The binder covered a stretch of the hydrogenase assembly protein HupF made up of short helices and a proline-rich tail, where exposed hydrophobic side chains lay among charged ones. The binder, a miniprotein of 94 residues, met this surface mainly with its third, fourth and fifth helices. All structures and effects on binding described here were computed rather than measured, and they may be mistaken.

Target sequence: MCLAHPMKVLSLEGPSSAICDHAGKAQRVDIAFIDELAPGDWVTVHLGIAREKVSEADARQITDALSALDMVRRGETDIDHLFADLVDREPPRPPVSGPRDES

Starting binder sequence: PSMEELIEILKNAESIEELKEALEALKEFAKNFDDESARRLIMAIEYLQSKDSFSASDMKMLAYYMAKFLINNPELRDPTLIEAMKEIVLKLAQ

Folding the sequences together gives this model.
């Protein structure tokens, strides 16, 4: 995997190693570059190395985003439960910058 | 662009400028579709183009509208396009 994915820290094995959860599977992750990491924290992981801490809220949003696209790939169409805050809403509009479209 | 051209642009974008060009390409591709899901995807992209940085919630919004577009246009549900879309979402988050 070339892109960083969010993983939850399950336990610490020392200053440079943690066991993290990735999609329900435990993985050993190099945490040498992360300060003050504790079980329950979230990190982004690239090639087995933790890149940065992320909030639980952000990690859940990234996970939901990827899950929706994976569901569509599998032919699943019921994705709205992951996006309760967006269902039945139009996207936000850009900030006002003057006339938008003039013909 | 064609679907093949779109896939290549999405997969190869790395810099912030390339990622913004990839969003423009997706917007132009979606303009070939008349359904509400395409319109909403276009609106979401225009919102993101007005910003200098992207949050996790911006990324979730983009993925939602991408998914709805594919659901309503099932002929576009190509594994390679979907993986390229996932890559853009992740790269915008970083």
């Amino acid at each position: 995997m070339c892109l960083a994915h969010p993983m939850k820290v399950l336990s610490l094995e020392g200053p440079s190693s943690a066991i993290c959860d990735h999609a329900g599977k435990a993985q050993r992750v190099d945490i040498a570059f992360i300060d003050e990491l504790a079980p329950g924290d979230w990190v982004t992981v690239h090639l087995g190395i933790a890149r940065e801490k992320v909030s639980e809220a952000d990690a859940r949003q990234i996970t939901d985003a990827l899950s929706a696209l994976d569901m569509v790939r599998r032919g699943e169409t019921d994705i709205d439960h992951l996006f309760a805050d967006l269902v039945d809403r139009e996207p936000p509009r850009p900030p006002v910058s003057g006339p938008r479209d003039e013909s | 662009p064609s679907m093949e051209e779109l896939i290549e642009i999405l997969k190869n974008a790395e810099s912030i400028e390339e990622l913004k060009e990839a969003l423009e390409a997706l917007k132009e591709f979606a303009k070939n579709f008349d359904d509400e899901s395409a319109r909403r995807l276009i609106m979401a992209i225009e919102y993101l183009q007005s910003k200098d940085s992207f949050s996790a919630s911006d990324m979730k919004m983009l993925a939602y509208y991408m998914a709805k577009f594919l659901i309503n246009n099932p002929e576009l549900r190509d594994p390679t396009l979907i993986e390229a879309m996932k890559e853009i979402v992740l790269k915008l988050a970083q």

The first variant changed the binder's Arg39 to His. The arginine, on the third helix, formed a salt bridge with Glu90 in the target's tail. The edit was predicted to be neutral. Histidine made no lasting contact with the target, and the binder's Glu36 no longer lay near the like-charged Glu90, so a lost repulsion may have offset the lost attraction. The starting design remained the running best.

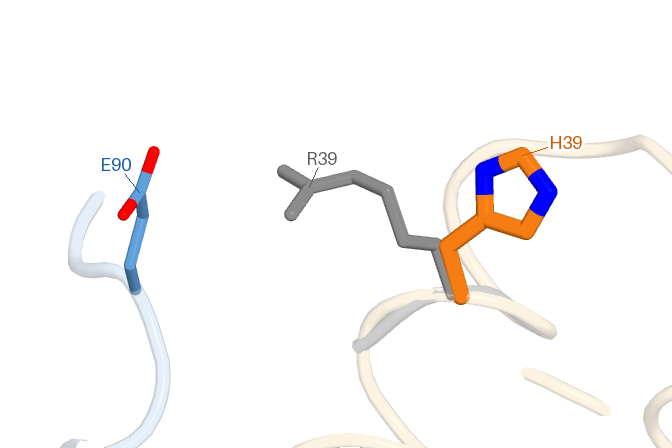
Arg39 to His near the target's Glu90, with the old side chain in gray, the new one in orange and target residues in blue. Only one of the repeated predictions is pictured each time, with dashes for its possible hydrogen bonds; the text goes by what most predictions agree on, which may be fewer bonds.

Farther along that helix, Ser50 rested against the target's Pro94 and was changed to Asn. Predicted affinity held level, and the edit was not kept. Asparagine touched the same proline, whose ring offered no hydrogen-bonding partner for a longer polar side chain.

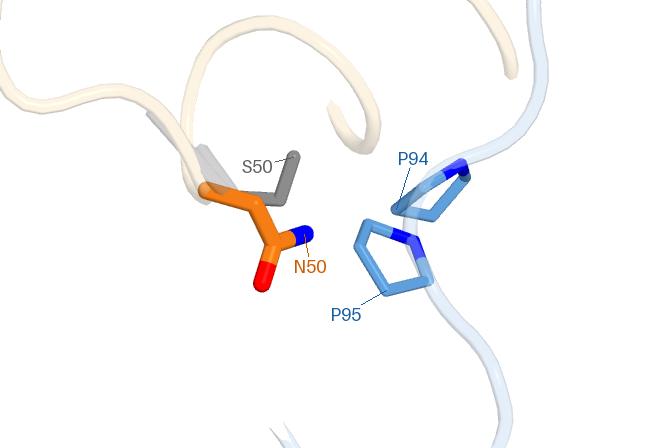
Ser50 to Asn, with the target's Pro94 and Pro95.

Ala63 to Gln altered a fourth-helix residue that sat against the target's Ala65. This variant underperformed in silico and was dropped. Its placement on the target was too uncertain for contacts to be read, though a long polar side chain plausibly fitted poorly where a methyl group had been.

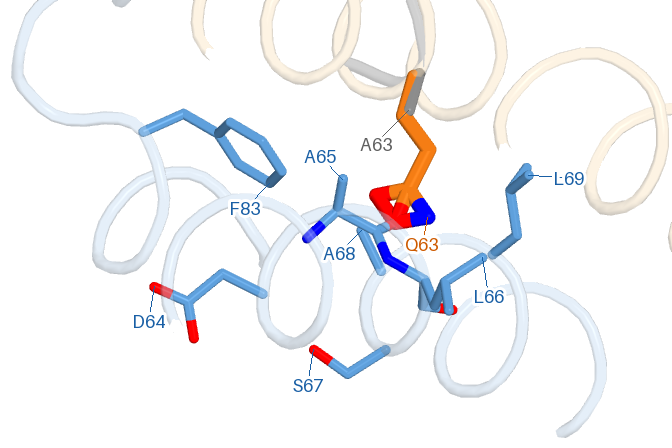
Ala63 to Gln, with the target's Ala65, Leu66, Leu69 and their neighbors.

Lys68, also on the fourth helix, lay along the target's Ile79 and paired with its Asp80. Changing it to Met was predicted to be neutral, so lysine stayed. Methionine kept the Ile79 contact without the salt bridge, which suggested that the charge pair added little.

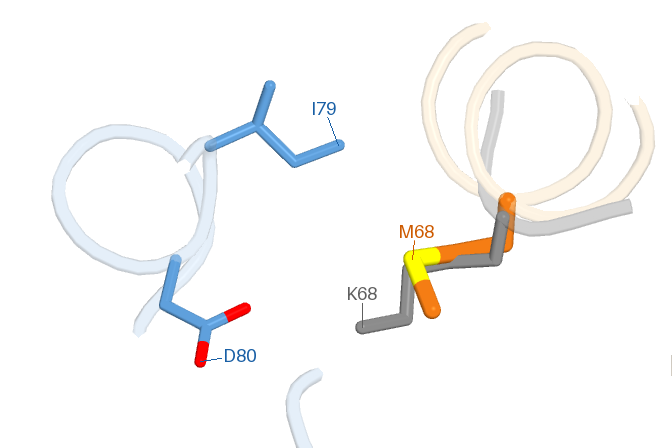
Lys68 to Met, with the target's Ile79 and Asp80.

On the fifth helix, Glu87 touched Leu3 near the target's amino terminus. With Glu87 to Ile, predicted affinity was essentially unchanged, and the edit was set aside. Isoleucine met the same leucine, and the binder's Met66 came against the target's Leu69, but the more hydrophobic contact brought no evident return.

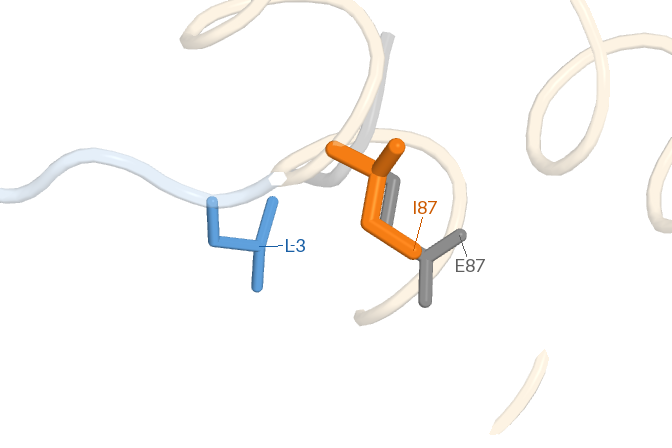
Glu87 to Ile, with the target's Leu3.

Lys60 to Arg changed a fourth-helix residue that leaned on the target's Gln61, Asp64 and Phe83, formed a salt bridge with Asp64 and hydrogen-bonded to the backbone of Leu82. The variant outperformed the starting design in silico and became the running best. Arginine kept those interactions and added a salt bridge to the target's Asp85, probably because its broad guanidinium group could serve several oxygen atoms at once. Elsewhere, the binder's Ala67 and Met85 gained contacts with the target's Ala68 and Leu69, respectively, while its Ser57 lost a hydrogen bond to Gln61.

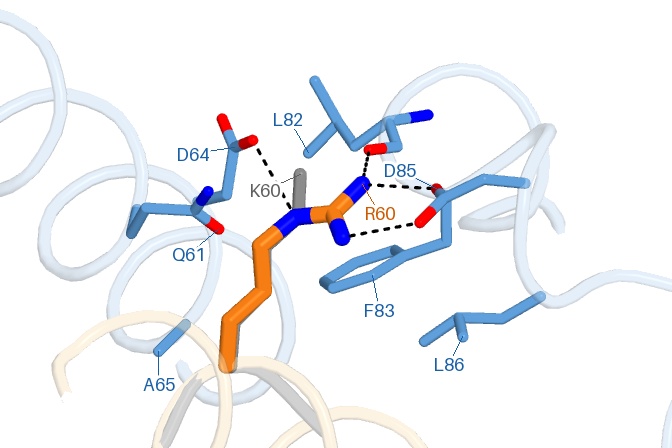
Lys60 to Arg, with the target's Gln61, Asp64, Leu82, Phe83 and Asp85.

With Arg60 in place, the binder's Ile82 was changed to Leu. This fifth-helix residue lay against the target's Leu69 and Arg73. The edit was predicted to be neutral and went no further. Leucine also reached the target's Val72, but the binder's Met85 lost touch with Leu69, in what looked like an even trade.

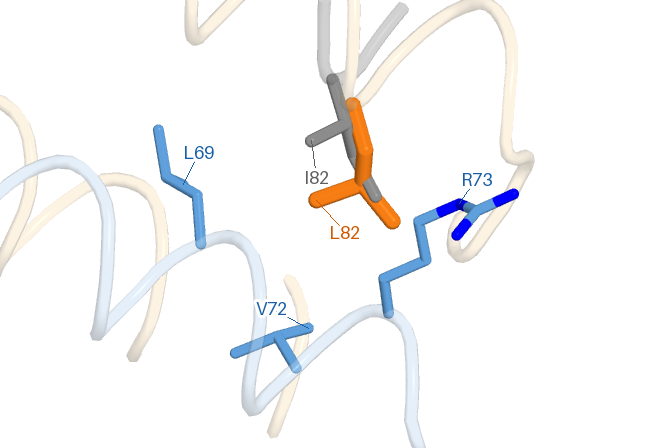
Ile82 to Leu, with the target's Leu69, Val72 and Arg73.

Arg39 to Phe put an aromatic ring in place of the partner of the target's Glu90. The variant performed on a par with the running best in silico and was not adopted. Like histidine, phenylalanine found no stable contact, and the binder's Glu36 was again clear of Glu90. The salt bridge appeared dispensable.

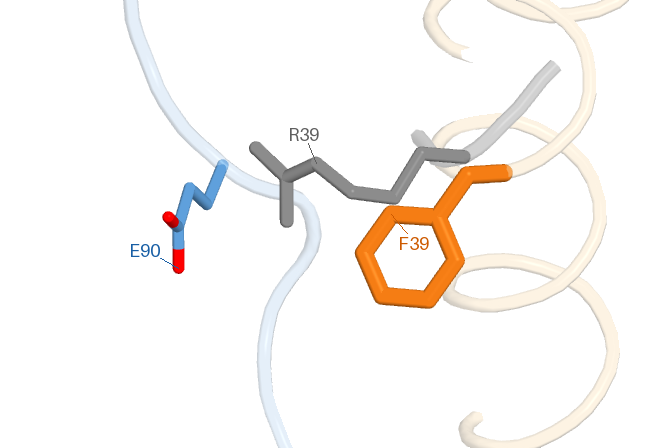
Arg39 to Phe, with the target's Glu90.

Ala63, facing the target's Ala65, was next changed to Ile. Predicted affinity decreased, and alanine was retained. Isoleucine extended to the target's Leu66 and Leu69, but the binder's Arg60 lost its salt bridge to Asp64, and its Ala67 left the target's Ala68. Together with the glutamine result, this suggested that extra bulk here disturbed the seating of the fourth helix, whether polar or hydrophobic.

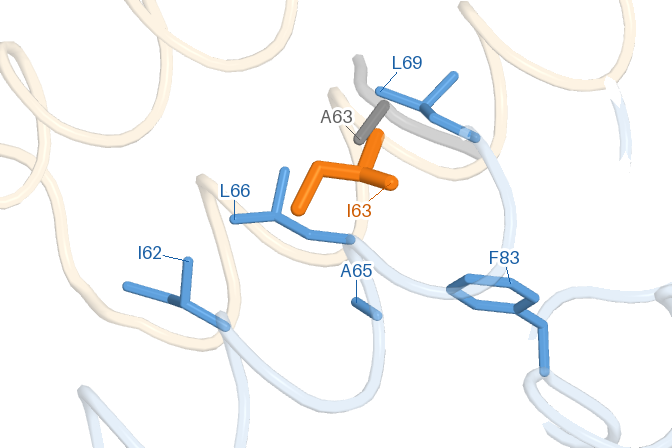
Ala63 to Ile, with the target's Ala65, Leu66 and Leu69.

Met61 to Trp enlarged a fourth-helix side chain that touched the target's Pro92. Predicted affinity stayed about the same, as did the running best. The indole spread over the target's Leu86, Pro91 and Pro92, while the target's Ile62 gained the binder's Met59 as a neighbor and lost its Ala93. There was apparently room for a ring, but no need for one.

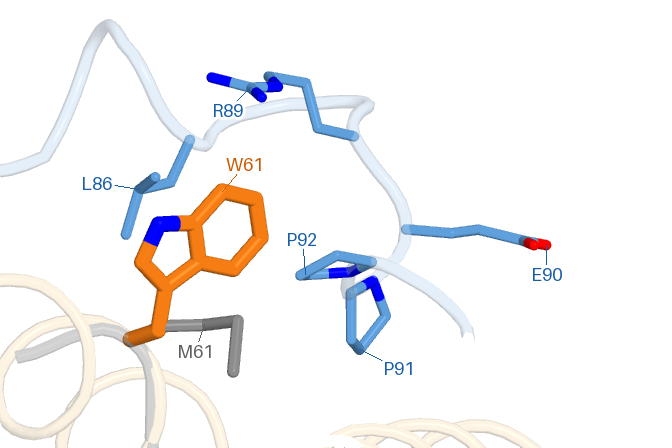
Met61 to Trp, with the target's Leu86, Pro91 and Pro92.

Lys68 to Arg kept a positive charge on the residue contacting the target's Ile79 and Asp80. It was predicted to be neutral and was not kept. Arginine reproduced the lysine's interactions and found no new partner. Lysine, methionine and arginine all offered Ile79 a long aliphatic stretch, which may have been all this position required.

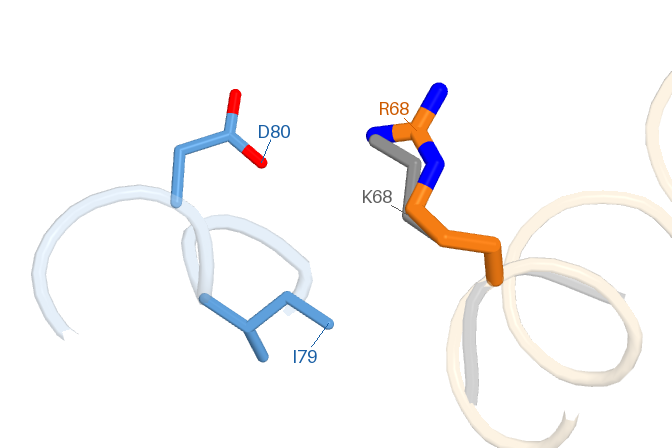
Lys68 to Arg, with the target's Ile79 and Asp80.

Arg60 to Leu replaced the residue that bridged the target's Asp64 and Asp85 and bonded to its Leu82 backbone. The variant underperformed in silico, and arginine stayed. Leucine still touched the target's Gln61, Asp64 and Phe83, and added Ala65, but it could form neither the salt bridges nor the hydrogen bond. Nonpolar contact seemed a poor substitute in this acidic spot, and the binder's Ala56, Ala67 and Met85 lost contacts as well.

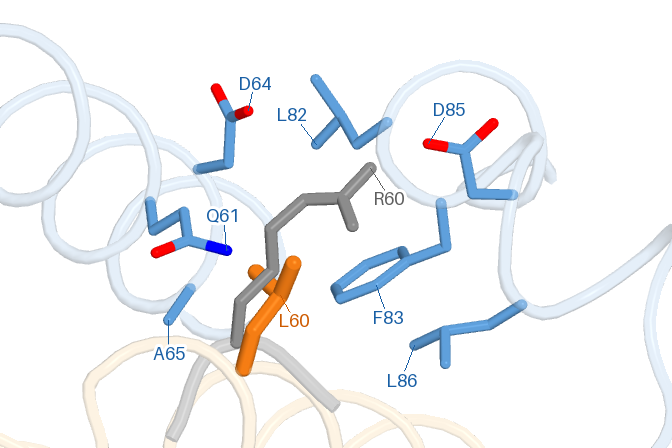
Arg60 to Leu, with the target's Asp64, Ala65, Leu82, Phe83 and Asp85.

Near the start of the fourth helix, Ala56 sat against the target's Asp58, Gln61 and Ile62. Ala56 to Phe left predicted affinity about where it was and was not carried forward. The ring additionally reached the target's Val54, while the binder's Ala93 lost contact with Ile62, so the gain and loss may have cancelled.

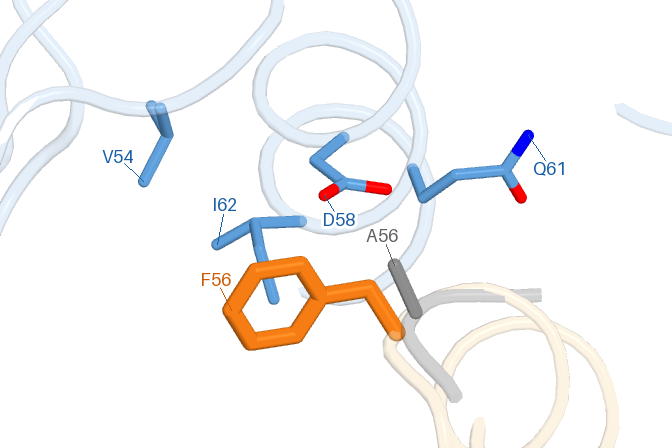
Ala56 to Phe, with the target's Val54, Asp58, Gln61 and Ile62.

The binder's Tyr65, on the fourth helix, hydrogen-bonded to the backbone of the target's Arg89 and lay against Pro91. Its replacement by Leu was predicted to be neutral, and tyrosine remained. Leucine only grazed Pro91, but the binder's Arg40 gained hydrogen bonds to the backbone of the target's Leu86 and Val87, which may have compensated.

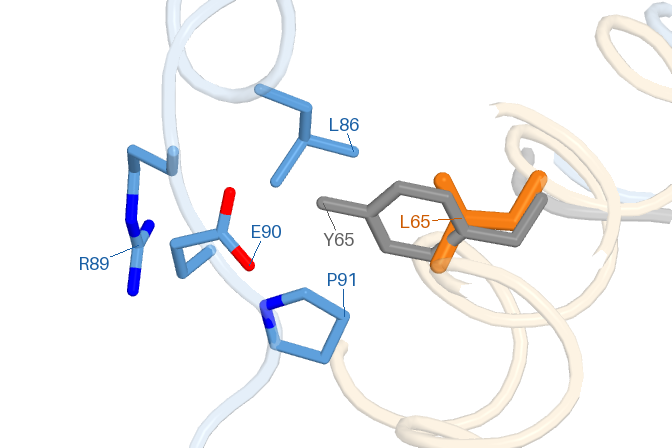
Tyr65 to Leu, with the target's Leu86, Arg89 and Pro91.

Leu92 to Phe changed a residue near the end of the fifth helix that had no persistent contact with the target. Predicted affinity increased, and this variant became the running best. Phenylalanine had no persistent contact either. However, the binder's Val89 now met the target's Ala65 and Leu66, and its Ala63 met Leu69, while its Ala67 left Ala68. The ring may have adjusted how the binder's helices sat together, but the contacts did not establish a cause.

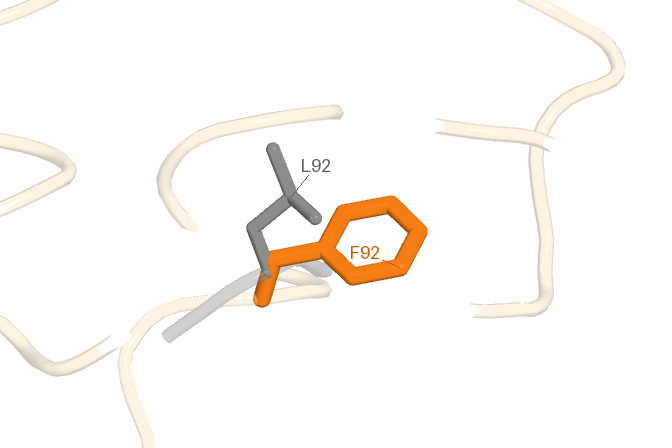
Leu92 to Phe, with no target residue near enough to be drawn.

In the design carrying Arg60 and Phe92, Lys86 was changed to Glu. This fifth-helix lysine lay across the target's Leu66 and Leu69, paired with Asp70 and stood near the like-charged Arg73. The reversal was predicted to be neutral and was not retained. Glutamate kept the leucine contacts and paired with Arg73, but now faced the like-charged Asp70, and the binder's Glu83 lost its own bridge to Arg73. Either charge apparently met both attraction and repulsion here.

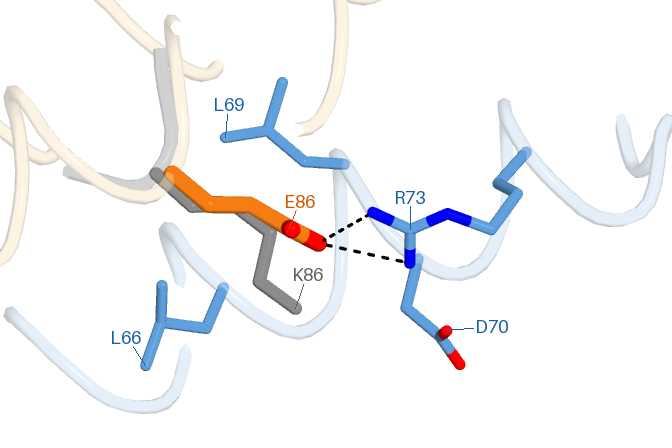
Lys86 to Glu, with the target's Leu66, Leu69, Asp70 and Arg73.

Ala93 to Leu lengthened the last residue of the fifth helix, which touched the target's Ile62. The edit was predicted to be beneficial and joined the running best. Leucine held on to Ile62 and reached Pro6 and Thr44 on the target's strands, probably filling space that alanine had left open. The binder's Val89 and Phe92 also came against Ile62, and its Met61 met the target's Leu86.

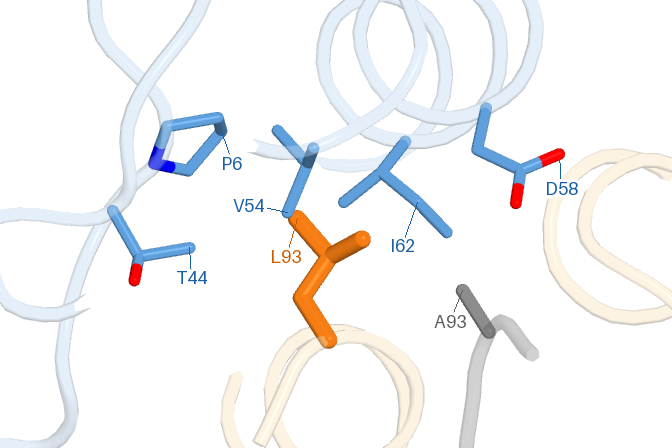
Ala93 to Leu, with the old binder laid onto the new pose and the target's Pro6, Thr44 and Ile62 drawn.

On that background, Tyr65 to His put a smaller, more polar ring where tyrosine had engaged the target's Arg89 backbone and Pro91. Predicted affinity decreased, and the edit was discarded. Histidine touched Pro91 but lacked the hydrogen bond. Leucine had lacked it too without penalty, though in an earlier design, so that loss alone was not the explanation. The difference may have been that the binder's Arg40 gained only a contact with the target's Glu90 here, with no compensating backbone bonds.

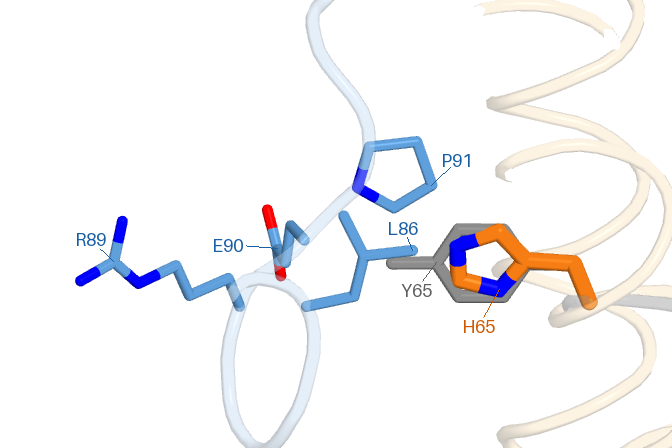
Tyr65 to His, with the target's Arg89, Glu90 and Pro91.

Arg60 to Met exchanged the arginine for a long, uncharged chain. By then the arginine hydrogen-bonded to the target's Gln61 as well as engaging Asp64, Asp85 and the Leu82 backbone. The variant underperformed in silico by a wide margin and was dropped. Methionine still lay against the target's Gln61, Asp64 and Phe83 but made none of the salt bridges or hydrogen bonds, and fifth-helix contacts loosened too. As with leucine, the likely cause was the missing charged, hydrogen-bonding tip.

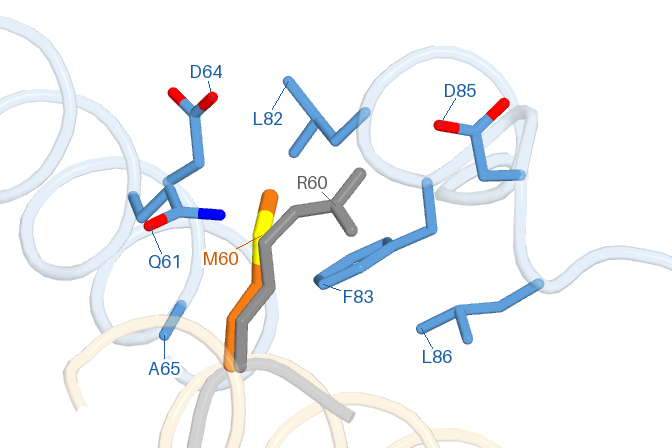
Arg60 to Met, with the target's Gln61, Asp64, Leu82, Phe83 and Asp85.

The best design overall carried Lys60 to Arg, Leu92 to Phe and Ala93 to Leu. It far outperformed the starting design in silico, and its interface was predicted with confidence.

Final binder sequence: PSMEELIEILKNAESIEELKEALEALKEFAKNFDDESARRLIMAIEYLQSKDSFSASDMRMLAYYMAKFLINNPELRDPTLIEAMKEIVLKFLQ

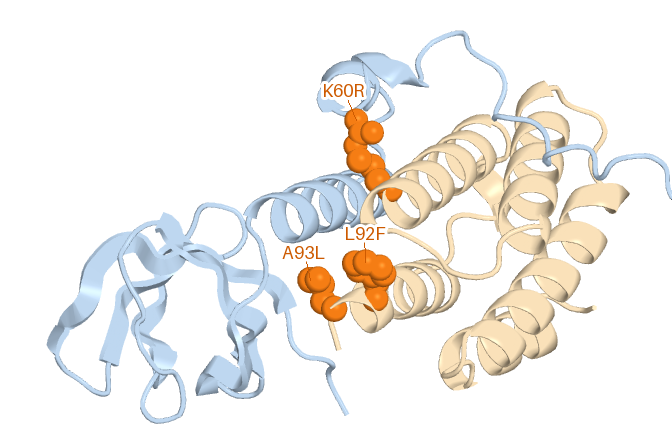
The final complex, with the target in pale blue, the binder in pale orange and the side chains that differ from the start as orange spheres.

Above all, the predictions favored a positive, hydrogen-bonding side chain at binder position 60, with arginine ahead of lysine, facing the target's Asp64, Asp85 and Leu82 backbone. They also favored larger hydrophobic residues at the end of the fifth helix: leucine at 93 to reach the target's Pro6, Thr44 and Ile62, and phenylalanine at 92, which touched Asp58 and Ile62 in the final model but may first have helped indirectly. Position 63 did best as alanine against the target's Ala65, and position 65 accepted tyrosine or leucine.

Much of the remaining modelled interface was nonpolar and went untested. The binder's Tyr64, Leu70 and Ile71 covered the target's Val72, Ile79, Phe83 and Leu86, its Val89 and Leu90 met the target's Leu66, and its Met43, Ala44 and Tyr47 lay along the tail prolines. The substitutions tried at binder positions 39, 50, 56, 61, 68, 82, 86 and 87 made little predicted difference, even when they added contacts or removed a salt bridge. What the predictions argued against was an uncharged hydrophobic residue at 60, added bulk at 63 and histidine at 65.